Swapping side chains on a minibinder for single-stranded DNA-binding protein

The target was bacterial single-stranded DNA-binding protein.

Target sequence: MLNRVELIGHIGQTPEIRYTQDKKAIANLSVATSESYKDKDGNKQENTEWHRVVAFGKLAEIIGEYCGKGQLIYVAGKIRTRKWTDKEGQERYTTEIVANEMKMLSKKDGTASESHDQQAQPSDFPEDDEIPF

Starting binder sequence: SSREEIIDEFWDFFIDLMFNEEVMKKAKKKGLEDDFFDAMYKAYEAIEKMDNNEDLSDEEFEKLSNKFYDVIADFFKKLQ

Computed backbone of the complex, before any changes:
Amino acid sequence: MLNRVELIGHIGQTPEIRYTQDKKAIANLSVATSESYKDKDGNKQENTEWHRVVAFGKLAEIIGEYCGKGQLIYVAGKIRTRKWTDKEGQERYTTEIVANEMKMLSKKDGTASESHDQQAQPSDFPEDDEIPF
Amino acid sequence: SSREEIIDEFWDFFIDLMFNEEVMKKAKKKGLEDDFFDAMYKAYEAIEKMDNNEDLSDEEFEKLSNKFYDVIADFFKKLQ
């Protein structure tokens, strides 16, 4: 069987980075993908989807060091959906991507201390607090 | 195929636990937040090794499966 997702999109908020006691990294980020189309009246419409991404280890370290809000990235990984119950007793389903590949697409590589001067492009999306850290 | 199903179940269990708000709330209350993330990282490593190594012997696969459960069980003993 195959479970693989590939995304190219913009980082929504500054990635959240946590380190274990052994200095292993865990990163959480949101990625926005947008599609434009014209409706039957010829008007431009835009559809934006928000994706929750988690990464571990060296990949998470790179995300924490080099990635920021609005940056264009490529992400690949596994997709998983979990069920949970909110404060009001309603069942909710949340889909996360466990990343195993990432590439920065909006900056030249070649320096270890690259700045994140790129403009944020997607609109802010409401932060979901399904990830407690 | 059977290993794929087992690995898939490990991923589902891992994700349900990693993002479980009740577990995190209890861990924070007891000062075990760092222990929780240490356990989750080790559990992640065990699944990754099972998932990315097609040539594992049955013994090696069983050891990784046991490591996954043992790391989580040891953490929940601390939560009690």

Every structure and binding effect described here was inferred by computation, and none was measured.

The first candidate changed the binder's Tyr44 to Arg, in helix 3, a swap predicted to lower binding. Neither it nor the starting design could be placed reliably on the target, so contacts offered no explanation. The starting design remained the parent, meaning the best design so far.

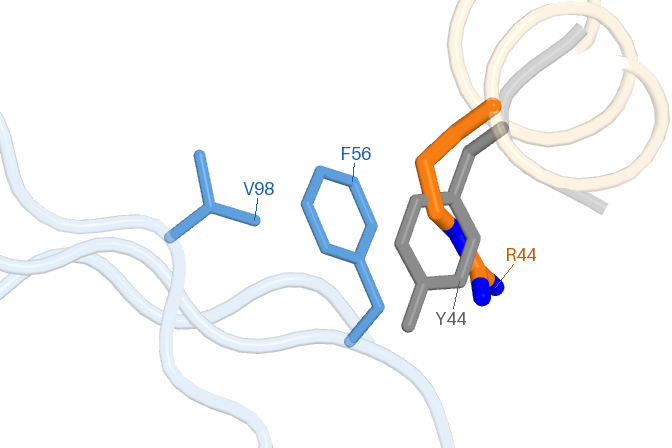
Tyr44 to Arg, with the old side chain gray, the new one orange and target residues Phe56 and Val98 blue. The close-ups each come from a single predicted structure, whose polar contacts are dashed; some don't hold up in repeat predictions, and the text doesn't count them.

The next candidate combined Asp8 to Trp and Ile15 to Gln in helix 1 with Asp51 to Ala in helix 3. Against the target, this form was predicted to perform worse than the parent. Its placement was also too uncertain to interpret.

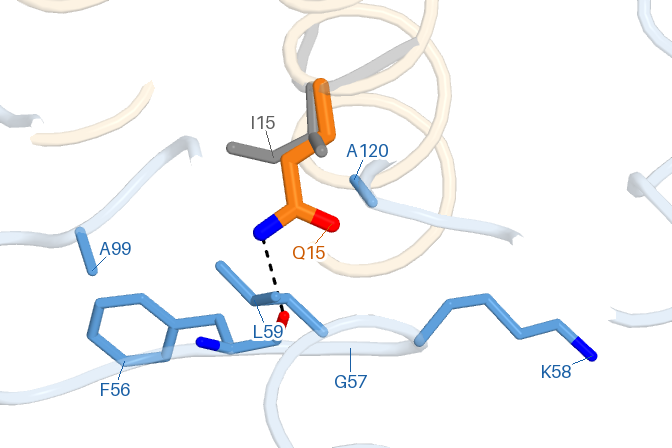
Ile15 to Gln near target Phe56, Gly57 and Lys58, with the old binder laid onto the new pose.

Then came Glu4 to Gly and Phe19 to Leu in helix 1, with Glu21 to Leu in helix 2. Here, modelled binding suffered. There was still no dependable pose, and no single swap could be blamed.

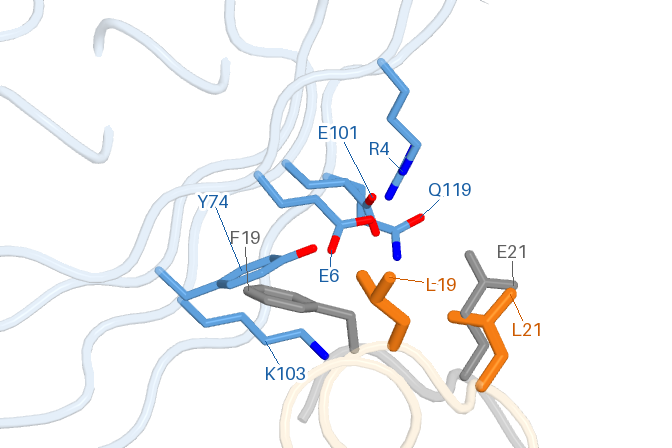
Phe19 to Leu and Glu21 to Leu near target Arg4, Tyr74 and Glu101, with the old binder laid onto the new pose.

When Ile15 to Phe, Phe37 to Tyr and Lys42 to Tyr were set together against the parent, the predicted advantage went to the candidate. A credible pose emerged. Phe15 lay against target Lys78, Arg80, Glu96 and Val98, a strand surface where the carbon stems of charged side chains could cradle a ring. On helix 3, Tyr37 rested on target Arg18 and Ile26, while Tyr42 hydrogen-bonded to target Asp22. The credit could not be divided, and all three swaps were carried forward.

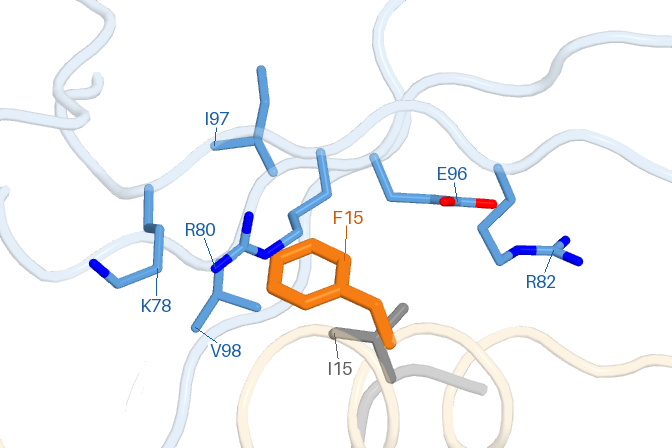
Ile15 to Phe among target Lys78, Arg80, Glu96 and Val98.

With Glu33 to Asp, in helix 3, predicted engagement of the target persisted essentially unchanged. The shorter acid lost its packing against target Arg18 but kept the salt bridge, suggesting that the packing was dispensable. The parent stayed.

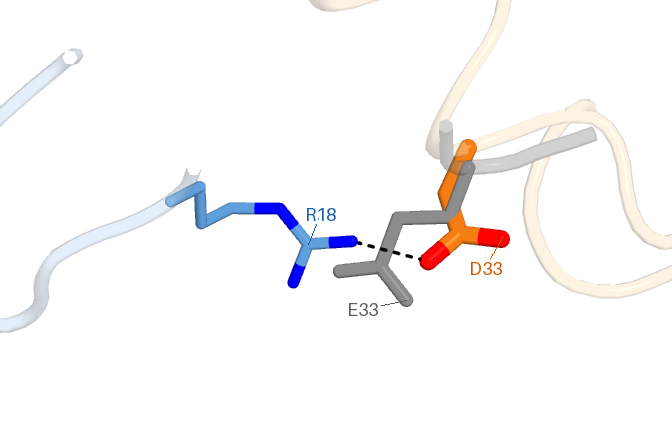
Glu33 to Asp beside target Arg18.

Computed binding after Phe19 to Leu alone was far weaker. The ring had contacted target Val54, Arg82 and Glu96, and with leucine the reliable pose vanished. A smaller, branched side chain apparently could not replace that broad, flat face.

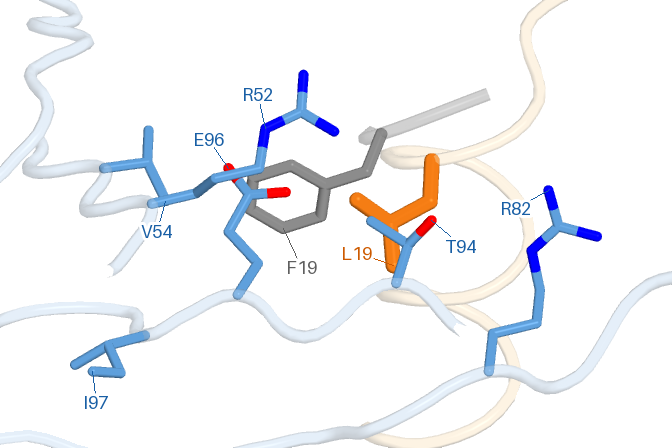
Phe19 to Leu near target Val54, Arg82 and Glu96.

Introducing Asn20 to Ser, in a loop, together with Tyr44 to His was predicted to raise binding greatly. Position 20 made no lasting target contact before or after. His44 kept tyrosine's contact with target Phe56 but left target Val98, which the binder's Trp11 and Phe14 now reached. Phe19 gained packing against target Arg52 and lost a backbone hydrogen bond with target Arg82, while Asp12 lost its salt bridge to target Arg80. Helix 1 may have settled more snugly, though this candidate isolated neither swap. Both entered the parent.

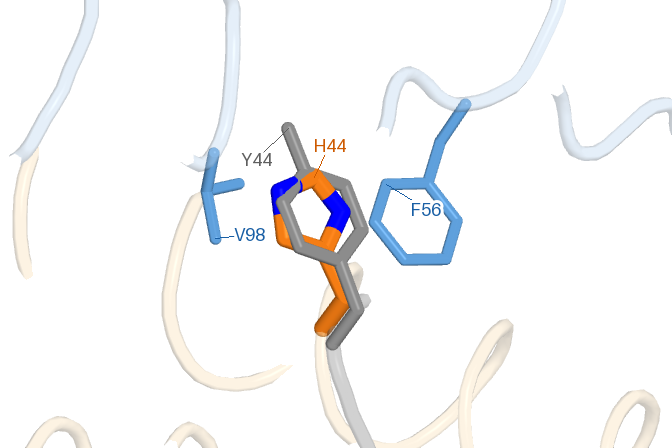
Tyr44 to His beside target Phe56 and Val98.

The Ser1 to Gln form was predicted to perform on a par with the parent. Neither residue, at the very tip of the binder, held on to the target, and the swap was not kept.

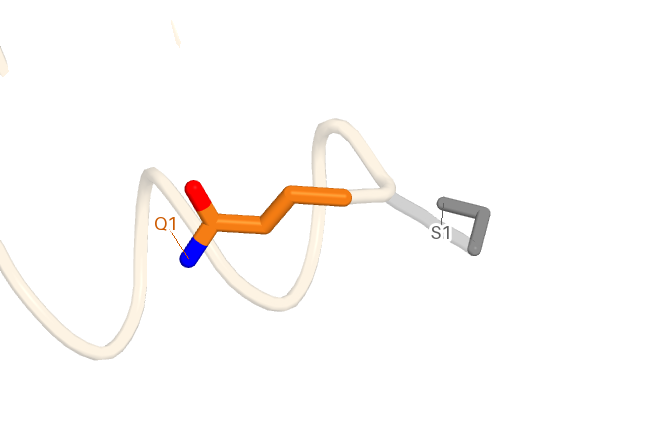
Ser1 to Gln, with the old binder laid onto the new pose and no target residue near enough to draw.

As for Phe19 to Val with Tyr37 to Gln, modelled binding suffered badly. The parent's rings had covered target Arg52, Val54 and Glu96 on one side and Arg18 and Ile26 on the other. Without them, no trustworthy pose remained, though the loss could not be apportioned.

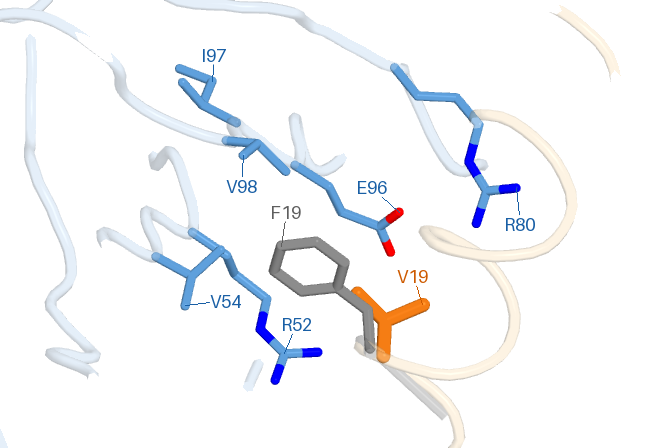
Phe19 to Val near target Arg52, Val54 and Glu96, with the candidate laid onto the earlier design's pose.

Setting Glu21 to Asp against the parent gave the predicted advantage to the candidate. Glutamate had found no stable partner, whereas aspartate formed a salt bridge with target Arg52, and Phe15 also reached target Ile97. The shorter side chain probably held the same charge in a more useful place. Asp21 joined the parent.

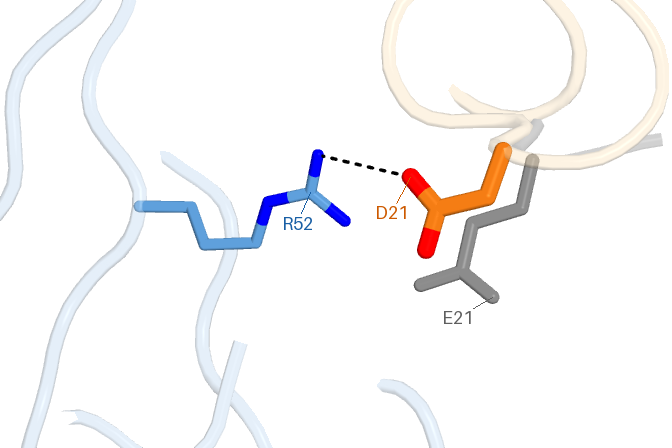
Glu21 to Asp beside target Arg52.

With Phe15 to Gln, predicted engagement waned sharply. The ring had spanned target residues 78 to 80 and 96 to 98. Glutamine leaned only on target Arg80 and Val98, and its new hydrogen bond to the backbone of target Glu96 seemed poor compensation for the lost surface.

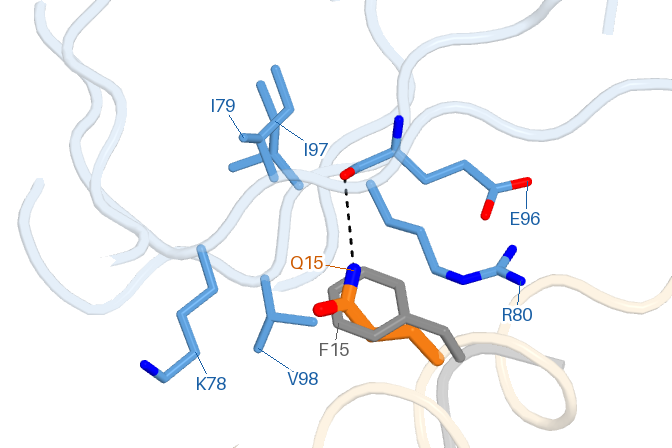
Phe15 to Gln among target Lys78, Arg80, Glu96 and Val98.

Computed binding after Asp16 to Gln, in helix 1, was much weaker. Aspartate had formed a salt bridge with target Arg80, while the neutral glutamine rested on target Arg82. The binder's Asp8 and Asp12 took over the pairing with Arg80, but Trp11 and Phe14 left target Val98. The original bridge may therefore have helped position the helix.

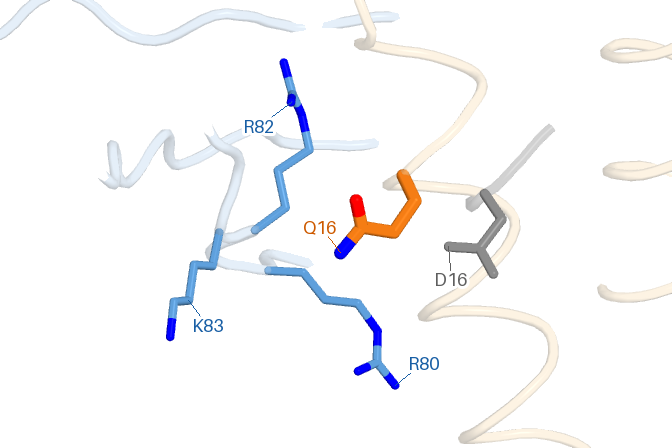
Asp16 to Gln near target Arg80, Arg82 and Lys83.

Returning His44 to Tyr was predicted to leave binding intact. Both rings touched target Phe56, and tyrosine regained target Val98 as Trp11 lost it. Either ring seemed to serve, which cautioned against crediting histidine alone for the earlier gain. The parent kept His44.

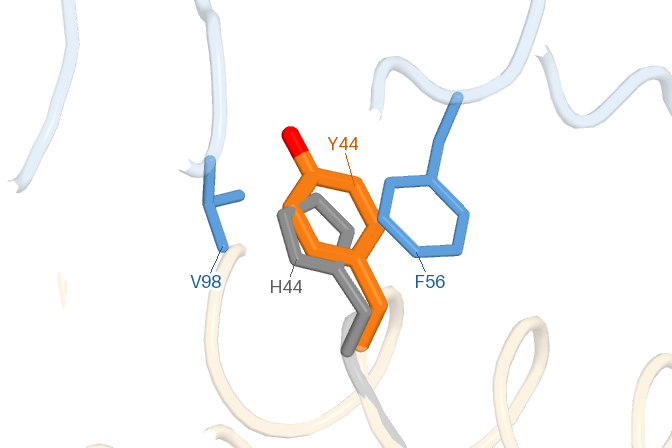
His44 to Tyr beside target Phe56 and Val98.

The Tyr37 to Ser form was predicted to perform far worse than the parent. Serine touched target Thr20 in place of Arg18 and Ile26. Over in helix 1, Asp12 and Asp16 lost their bonds with target Arg80, although Asp8 gained one, and Phe14 left target Val98. The tyrosine appeared to steady the wider interface.

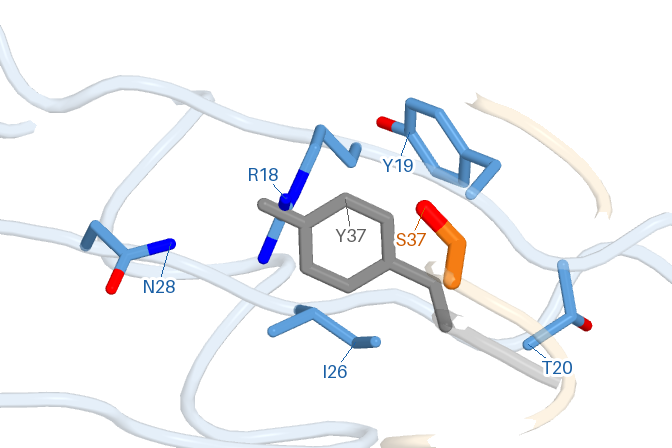
Tyr37 to Ser near target Arg18, Thr20 and Ile26.

In the case of Asp12 to Glu with Tyr37 to Glu, modelled binding suffered heavily. Position 12 traded a backbone hydrogen bond with target Arg80 for a salt bridge. Glu37 still lay against target Arg18 and Ile26, and added a salt bridge to the arginine. These contacts did not explain the drop, though losing the ring may have mattered.

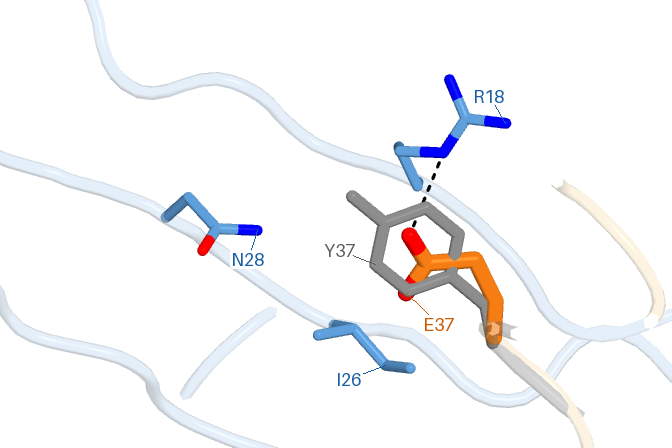
Tyr37 to Glu near target Arg18, Ile26 and Asn28.

Between the parent and a candidate carrying Asp12 to Leu and Asp21 to Pro, the predicted advantage lay strongly with the parent. Leu12 offered target Arg80 only packing in place of the hydrogen bond. Pro21 gave up the bridge to target Arg52 and merely grazed target Arg82, while Trp11, Phe14 and Phe15 each lost some packing. The missing charges or proline's constraint on helix 2 could have been responsible.

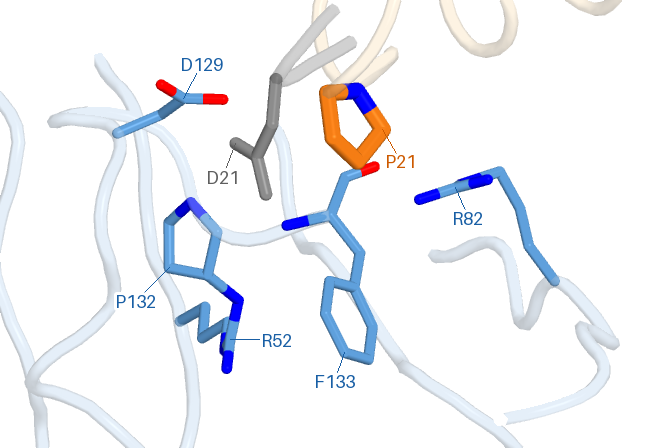
Asp21 to Pro near target Arg52 and Arg82.

With Glu4 to Arg, Asp38 to Arg and His44 to Tyr, predicted engagement waned steeply. Glu4 had only brushed target Met1, whereas Arg4 brought a positive charge close to target Lys78. On helix 3, Arg38 gained a salt bridge with target Asp22 but gave up aspartate's hydrogen bonds to Gln21 in the same target loop. Tyr44 again reached target Val98, which Trp11 and Phe14 left. Since tyrosine alone had been tolerated, the arginines were the likelier cause.

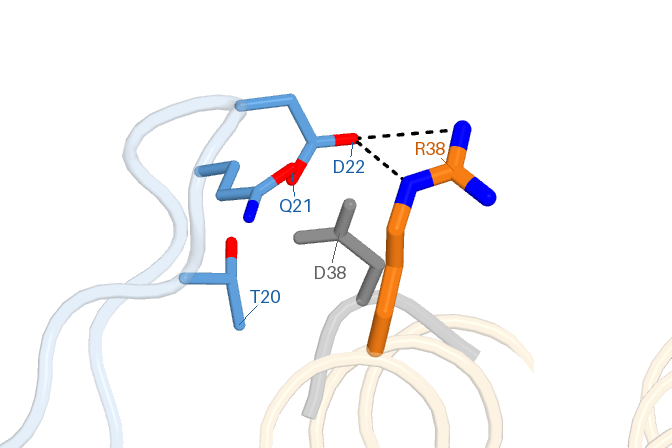
Asp38 to Arg near target Thr20, Gln21 and Asp22.

The best design overall carried Ile15 to Phe, Asn20 to Ser, Glu21 to Asp, Phe37 to Tyr, Lys42 to Tyr and Tyr44 to His. It was predicted to bind far better than the start, with a confidently modelled interface.

Final binder sequence: SSREEIIDEFWDFFFDLMFSDEVMKKAKKKGLEDDFYDAMYYAHEAIEKMDNNEDLSDEEFEKLSNKFYDVIADFFKKLQ

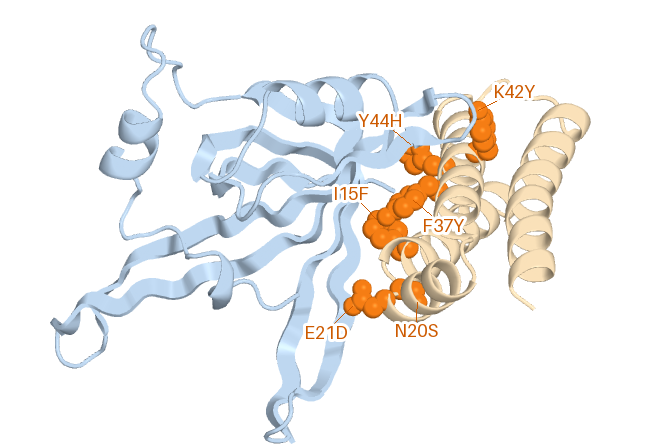
The final complex, with the target pale blue, the binder pale orange and the side chains that differ from the start as orange spheres.

So what did this target want? The predictions favored aromatic rings spread across its strands: binder Phe15 on the patch around target Arg80 and Val98, Phe19 against target Arg52, Val54 and Glu96, and Tyr37 against target Arg18 and Ile26. The binder's Trp11, Phe14, Tyr41 and either histidine or tyrosine at 44 filled in around target Phe56 and Val98.

Around those rings, the predictions favored well-placed acids, with Asp16 facing target Arg80, Asp21 facing target Arg52 and either acid at 33 facing target Arg18. Asp38 and Tyr42 supplied hydrogen bonds to the target's loop at Gln21 and Asp22. The predictions argued against replacing the key rings with non-aromatic side chains, against neutralizing Asp16 and, less certainly, against proline at 21 or arginines at 4 and 38. A new salt bridge or hydrogen bond did not rescue any candidate that had lost one of those rings.